Scientist: The binder covers a surface of aromatic and aliphatic side chains, interspersed with polar ones, on a two component regulator propeller from the Bacteroidota/Chlorobiota group.

The target is: MNELNMSKDKTNEMRNTIVAIAIALLTANALEAQNPQWKVYNTGNSGLPGDLVGSLAVDIDCDNKNIIWIGTGLKTPGITKFDGQNWTYFDSSFFGFSFSAVSISIDTKKNLWIGTNKGLLKFYNNIWTIFDTSNSDIPTNFALYLHITKGDTILIGSPAYGKWYFEFDGFSNWKIIDPKMFPS

The two-helix starting minibinder is: SKEAVSVTKSMISSIRESAKTVTEVLEEYIKSPGVTDKSRNELKFILKAYKKKTKEDISFLKEMIKNA

Backbone model:
């Protein structure tokens, strides 16, 4: 926070923090128990549950059709793929945990990157990988907003728990952009 | 701070660019005779939810800039 916010009424600063946490919790913890109907959202199903987070990305590939990736997290956590004909679900039982997919981006190497409240997900060549605080040096599991640079550096914003921005090289190196490196 | 504002603006720009591309693809599928009526209805719900989420994300990030 800049000095103006710090010098204001402590009630306003606390309110802003509570609002940011509430937004993150609404996108991350609006989870419902597994539903057998959710697991049958394959081809021919009536569609997604009615409570969608709305994070999406499109893989436009010179070799094939446009693929839509949809992240959900309110009532049916998981990732859904639509390829123009078929709906494929990757739910909490597939991943072994529930999460909210807040952002989805595709890099120049066709890696799918998904920002979640449980870490950073990667999909490439039919392999799903999770980077979380138990298995990597990711600064926080709240890897929410993504921006991928032209050089495929992944910038991650986690505003719900402070104004942290951090970088990931897509492999193993994490770098925190220290809030003190942002002069007010 | 200057760097935090710059990064946040980049994220807003990225969201806007993605939203344009995603919306175009969704609308193409919604209009396509090659998708089933069930899929078309689901894509319509998805597009509506996506537009709302996009507006909310941009608004939140703009508020972060205002408070930086």
């Amino acid at each position: 926070m800049n000095e103006l916010n710090m010098s204001k009424d402590k009630t306003n600063e606390m309110r802003n923090t509570i609002v940011a946490i509430a937004i993150a919790l609404l996108t991350a913890n609006a989870l419902e128990a597994q539903n057998p109907q959710w697991k049958v959202y394959n081809t021919g199903n009536s569609g997604l549950p009615g409570d969608l987070v709305g994070s999406l990305a499109v893989d436009i590939d010179c070799d094939n059709k446009n693929i839509i990736w949809i992240g959900t997290g309110l009532k049916t956590p998981g990732i859904t793929k639509f390829d123009g004909q078929n709906w494929t679900y990757f739910d909490s039982s597939f991943f072994g945990f529930s999460f909210s997919a807040v952002s989805i981006s595709i890099d120049t190497k066709k890696n799918l990157w998904i920002g979640t409240n449980k870490g950073l997900l990667k999909f490439y060549n039919n392999i799903w990988t999770i980077f979380d605080t138990s298995n990597s040096d990711i600064p926080t599991n709240f890897a929410l907003y993504l921006h991928i640079t032209k050089g495929d550096t992944i910038l991650i914003g986690s505003p719900a728990y402070g104004k942290w921005y951090f970088e990931f090289d897509g492999f193993s190196n994490w770098k925190i952009i220290d809030p003190k490196m942002f002069p007010s | 701070s200057k760097e935090a504002v710059s990064v946040t603006k980049s994220m807003i720009s990225s969201i806007r660019e993605s939203a344009k591309t995603v919306t175009e693809v969704l609308e193409e599928y919604i209009k396509s005779p090659g998708v089933t009526d069930k899929s078309r209805n689901e894509l319509k719900f998805i597009l509506k939810a996506y537009k709302k989420k996009t507006k909310e994300d941009i608004s939140f990030l703009k508020e972060m800039i205002k408070n930086a």

Colleague: Every structure here, and every gain, loss or tie, is a computational estimate rather than a measurement.

Scientist: Would you expect Y29N/F60S/M64R/A68V to loosen this binder's hold?

Colleague: Yes, the predicted hold loosens greatly. Binder Y29 hydrogen-bonds to the target's N66 backbone and rests against I68, F82 and G84; asparagine keeps only F82. S60 loses target Y145 and P159, R64 trades P159 for hydrogen bonds to Y165 and the G162 backbone, and V68 makes no lasting contact. The pose shifts. Losing two aromatic rings may be the cost, but no swap is isolated.

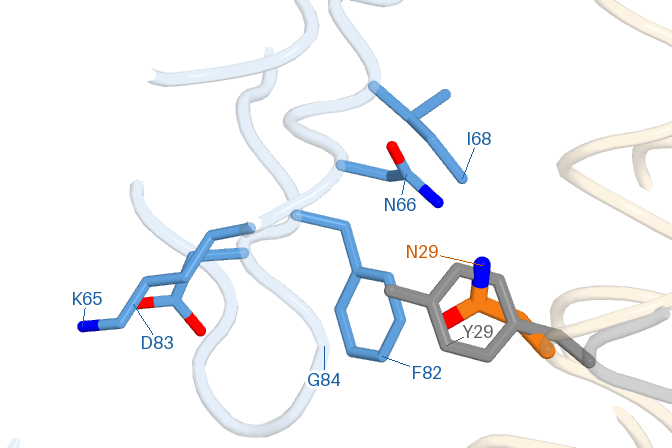
Y29N near target N66, I68 and F82, with the old side chain gray, the new orange and target residues blue. Each close-up shows one of several predicted models, with close polar atoms joined by dashes; the text follows the consensus of the predictions, so the two can differ.

Scientist: Choose one label for L43S: beneficial, detrimental, or neutral.

Colleague: Strongly detrimental, by prediction. L43, in the binder's second helix, nestles against target F82 and W87. With serine, no reliable binding arrangement emerges, probably because a small polar group cannot cover those rings.

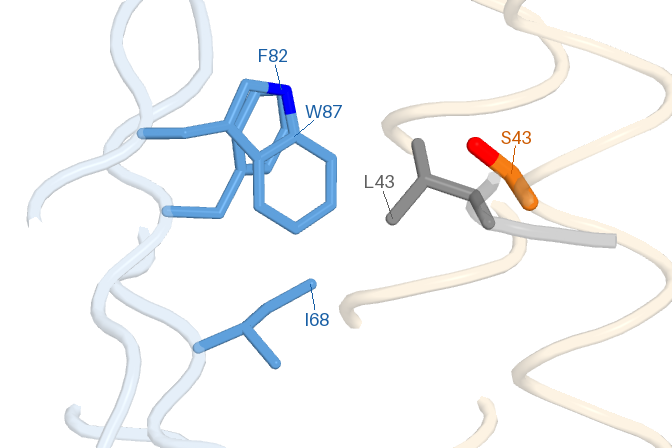
L43S beside target I68, F82 and W87.

Scientist: Would the E42P candidate bind better or worse than the current lead?

Colleague: Worse, in the model. Both residues lie against target W87, but the binder shifts, and its S1 gains a hydrogen bond to target D178. Proline lacks a backbone amide hydrogen and may distort the second helix.

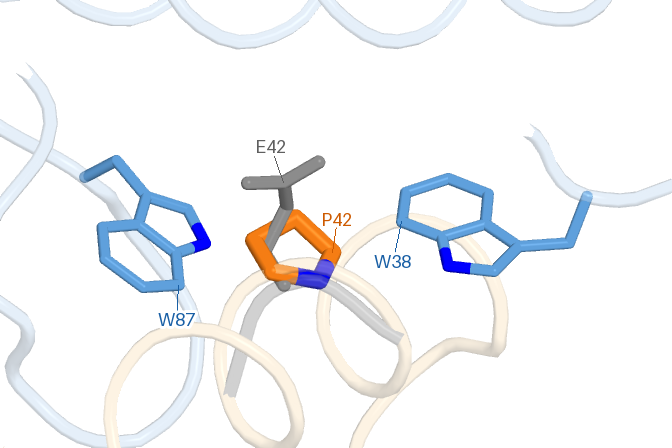
E42P with target W38 and W87.

Scientist: After L26M, does the binder bind more or less avidly?

Colleague: Apparently neither; computed binding is about the same. This first-helix position moves from target I68 to L56 as the pose adjusts, plausibly an even hydrophobic trade. Leucine stays.

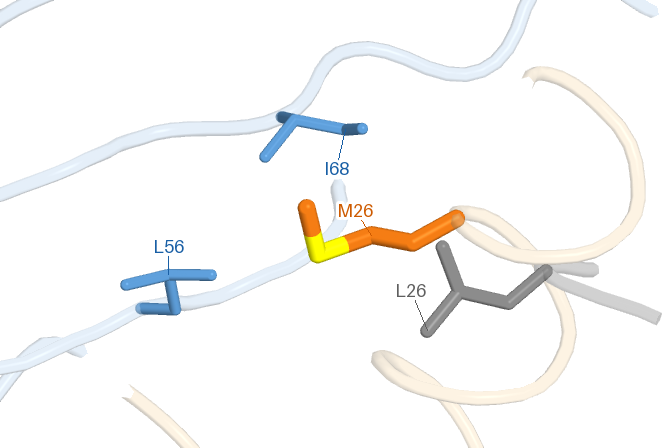
L26M near target L56 and I68.

Scientist: Would you expect L26K to loosen the hold?

Colleague: Yes, the expected hold is far looser. Leucine touches target I68, whereas the lysine candidate cannot be placed with confidence. Since methionine is tolerated, charge in a greasy site is the likely problem.

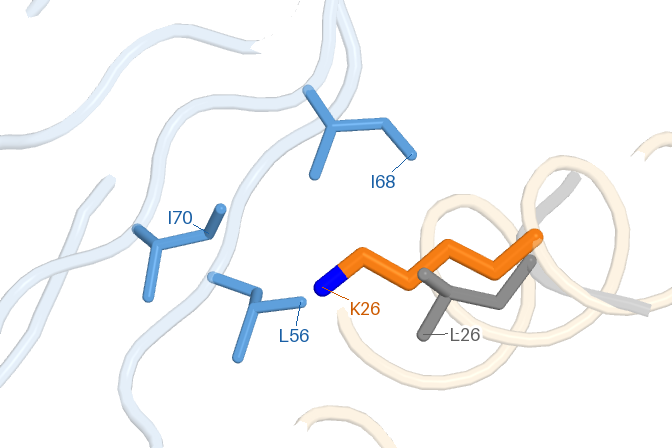
L26K with target L56, I68 and I70.

Scientist: Is L43F beneficial, detrimental, or neutral?

Colleague: Predicted to be severely detrimental. Leucine's fit against target F82 and W87 gives way to an uncertain placement. Phenylalanine is hydrophobic too, so size and shape apparently matter as well.

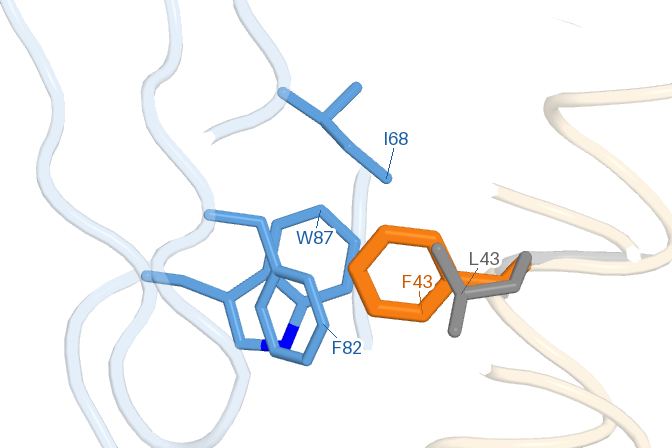
L43F beside target I68, F82 and W87.

Scientist: Would S10G bind better or worse than the current lead?

Colleague: Better, as modelled, and it becomes the current lead. In the first helix, serine leans on target H147; glycine makes a backbone hydrogen bond to it, perhaps because removing the side chain allows a closer approach. Binder Y29 also gains packing against target N66.

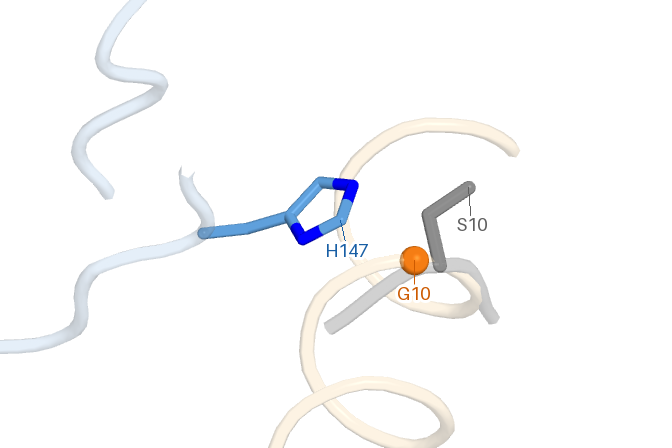
S10G beside target H147.

Scientist: After T36Y, is binding more or less avid?

Colleague: Less avid, the prediction suggests. Neither residue at this loop position steadily touches the target, yet the binder moves and its A4 loses target M181. Local contacts don't explain the result.

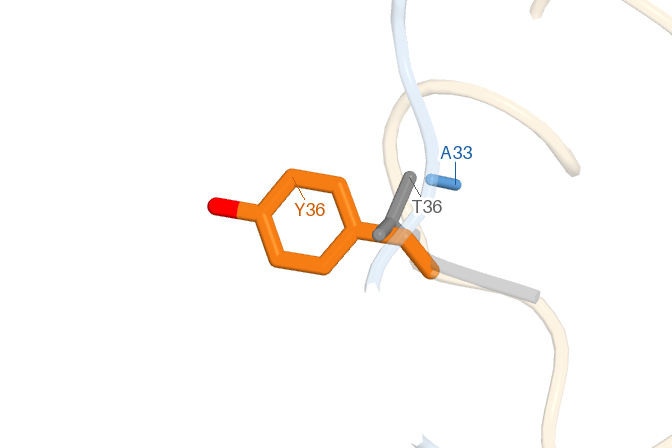
T36Y with target A33.

Scientist: Should M64V loosen the hold?

Colleague: No, the computed hold is essentially unchanged. Late in the second helix, methionine reaches target P159 and F182, and valine only P159. Binder A4 and S14 also lose contacts, at little apparent cost. Methionine stays.

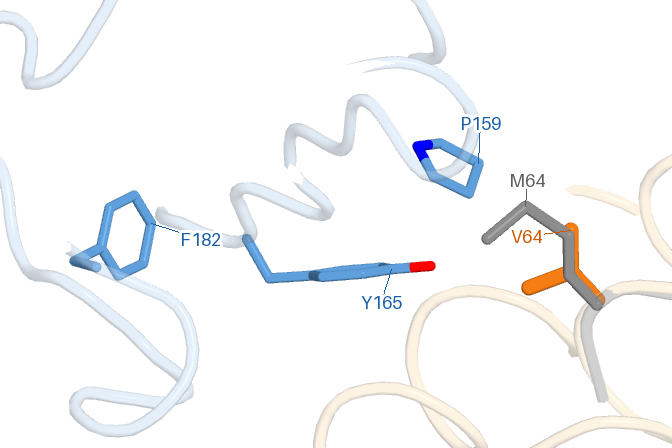
M64V near target P159, Y165 and F182.

Scientist: Which label fits V7D/E28D/A49E/F60L: beneficial, detrimental, or neutral?

Colleague: Heavily detrimental in the prediction, with no dependable pose. In the current lead, V7 meets target L155 and Y165, E28 grazes N66, A49 meets V53, and F60 covers Y145 and P159. New charges at two nonpolar contacts could be responsible, though the swaps can't be separated.

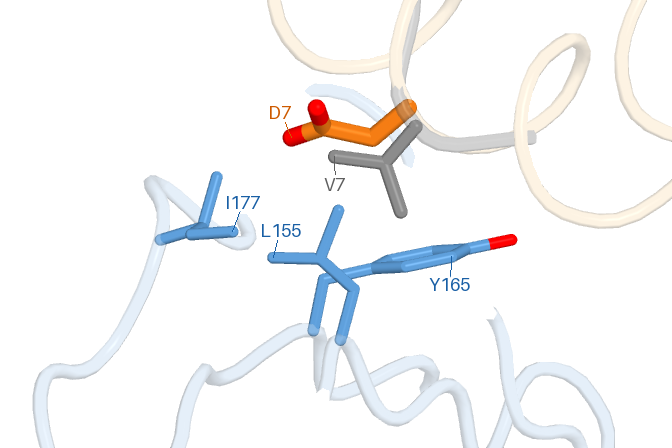
V7D with target L155, Y165 and I177.

Scientist: Would E3K/A4Q/E28Q/G34N bind better or worse than the current lead?

Colleague: Better, by prediction, so all four carry forward. Binder E3 only brushes target I177, while lysine lies against I177 and D178, whose negative charge may suit it. Q4 keeps alanine's partners, target Y165 and M181, and Q28 still skims N66. Loop residue 34 goes from grazing target G84 to a backbone hydrogen bond with Q85. Binder V22 and V25 gain target I60, while some other contacts lapse. No single swap can take the credit.

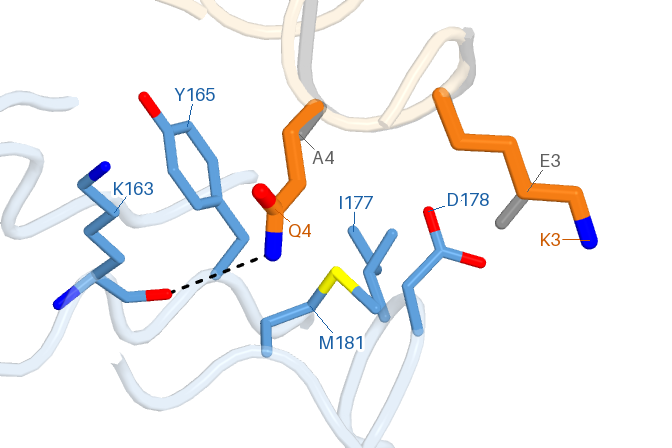
A4Q/E3K near target Y165, I177, D178 and M181.

Scientist: After K3R/Q4M/K38E/K53R, does it bind more or less avidly?

Colleague: Less avidly, the model suggests. R3 exchanges target D178 for a salt bridge with E167, M4 loses M181, and binder position 38 still has no steady partner. R53 adds a hydrogen bond to the target's V53 backbone but gives up packing on G54 and L56. The shifted binder also loses its V22 and V25 contacts with target I60, so the new bonds seem not to compensate.

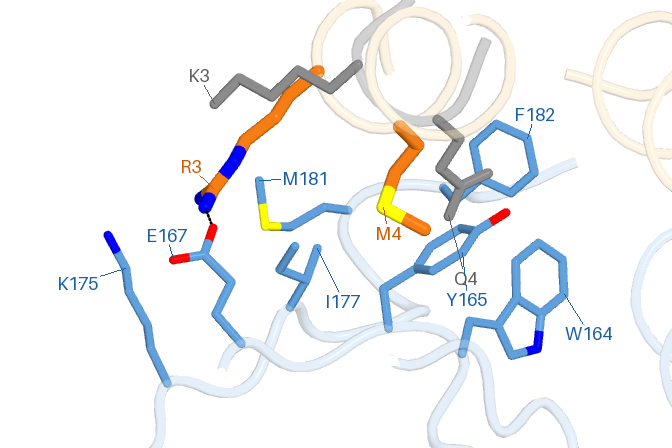
Q4M/K3R near target Y165, E167, I177 and M181.

Scientist: Would you expect Q4M/Y29M/A49M/K53P to loosen the hold?

Colleague: Yes, the modelled hold loosens drastically, leaving no trustworthy pose. Binder Q4 touches target Y165 and M181, A49 grazes L56, and Y29 and K53 both pack and hydrogen-bond to target backbone. Removing the tyrosine hydroxyl and putting proline inside a helix are both plausible causes.

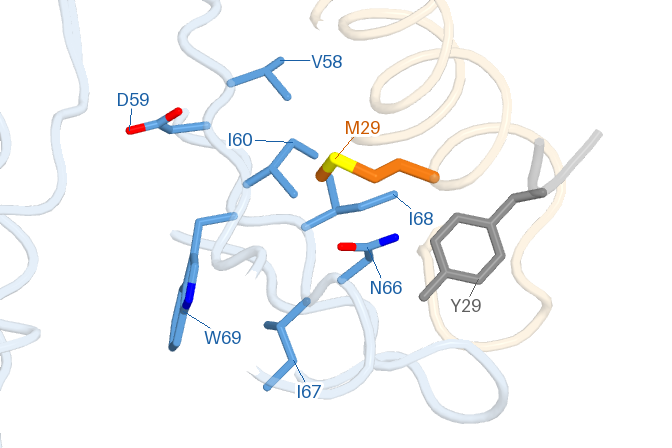
Y29M with target I60, N66 and I68.

Scientist: Choose a label for S18Q: beneficial, detrimental, or neutral.

Colleague: Beneficial, as computed, making this the current lead. Serine, in the first helix, scarcely reaches target D59. Glutamine lies against it and hydrogen-bonds to it and to the backbones of target V58 and I104. The longer side chain, both donor and acceptor, seems to bridge a gap.

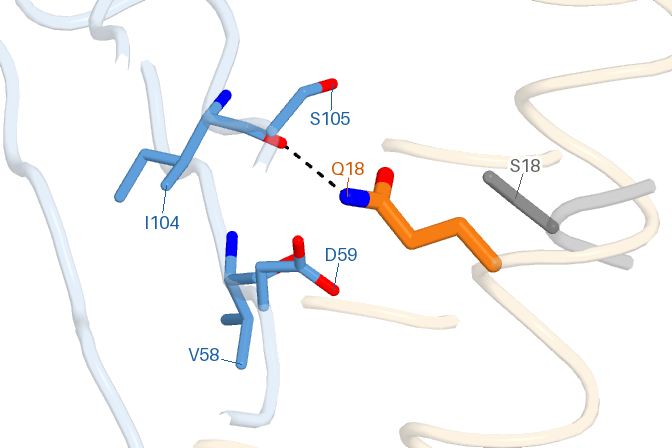
S18Q beside target V58, D59 and I104.

Scientist: Would V7A/T8E/L43W/I46T bind better or worse than the current lead?

Colleague: Far worse, by prediction, and its placement is unresolved. Binder V7 rests on target Y165, T8 hydrogen-bonds to it, and L43 and I46 both cover target W87. These swaps probably disturb both patches. The result fits the earlier sensitivity of binder L43 without isolating it.

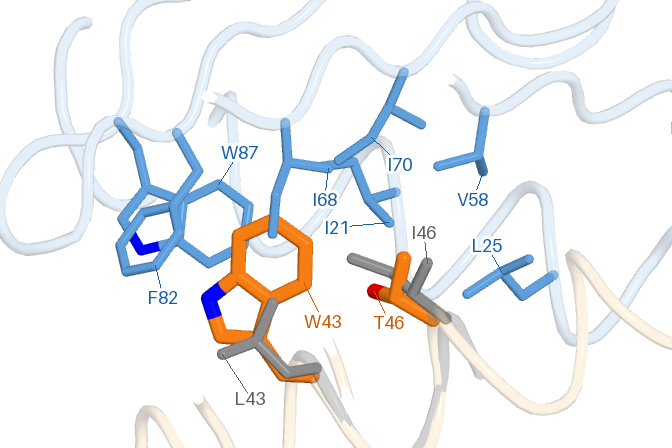
I46T/L43W near target I68, I70, F82 and W87.

Scientist: After G10L/F60T/L61F/M64V, is binding more or less avid?

Colleague: Less avid, according to the model. Binder F60 spans target P49, Y145 and A160; threonine meets only P159. F61 adds target P159 to Y145, V64 keeps P159, and L10 merely brushes H147 and L155. The pose shifts, and binder K3 and Q4 lose target I177 and Y165. A ring at 61 may not replace one at 60, though the swaps are confounded.

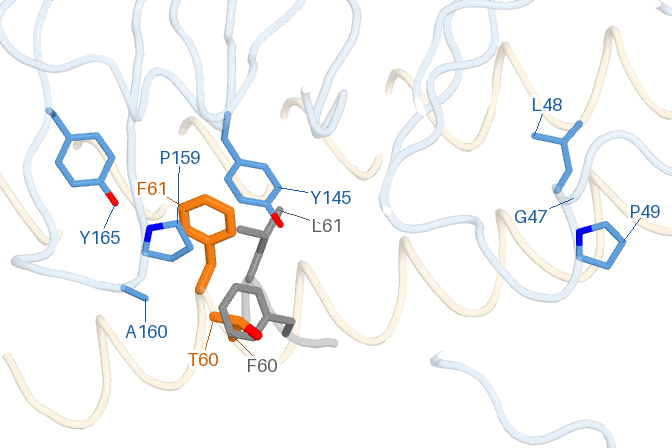
F60T/L61F near target P49, Y145, P159 and A160.

Scientist: Which design comes out best overall?

Colleague: The one carrying E3K/A4Q/S10G/S18Q/E28Q/G34N, predicted to bind far better than the start, with a confidently modelled interface: SKKQVSVTKGMISSIREQAKTVTEVLEQYIKSPNVTDKSRNELKFILKAYKKKTKEDISFLKEMIKNA

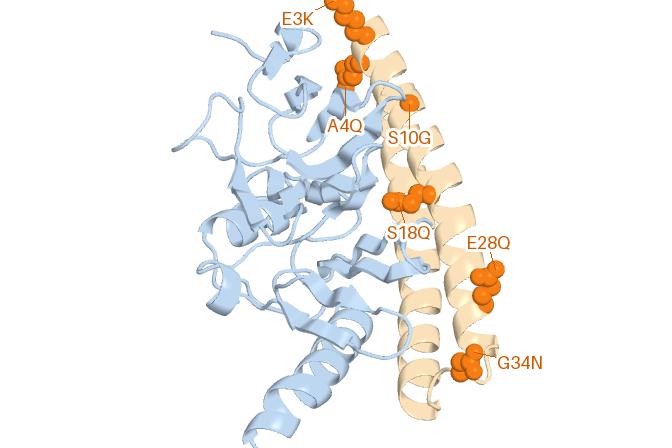
The final complex, with the target pale blue, the binder pale orange and side chains that differ from the start as orange spheres.

Scientist: What does this target want from a binder?

Colleague: The predictions favor well-fitted hydrophobic cover over target I68, F82 and W87. That means leucine at binder 43, where serine and phenylalanine both fare badly, and leucine or methionine nearby at 26. Binder Y29 and I46 on that patch, V7 and T8 on target Y165, and F60 on target Y145 look worth keeping, although they change only in groups.

Along the binder's first helix, the predictions favor glycine at 10 and glutamine at 18, which reaches target D59 and nearby backbone. Lysine at 3 may help beside target D178. They disfavor charge at greasy contacts, proline in the second helix, and new polar bonds that come with a loss of established packing.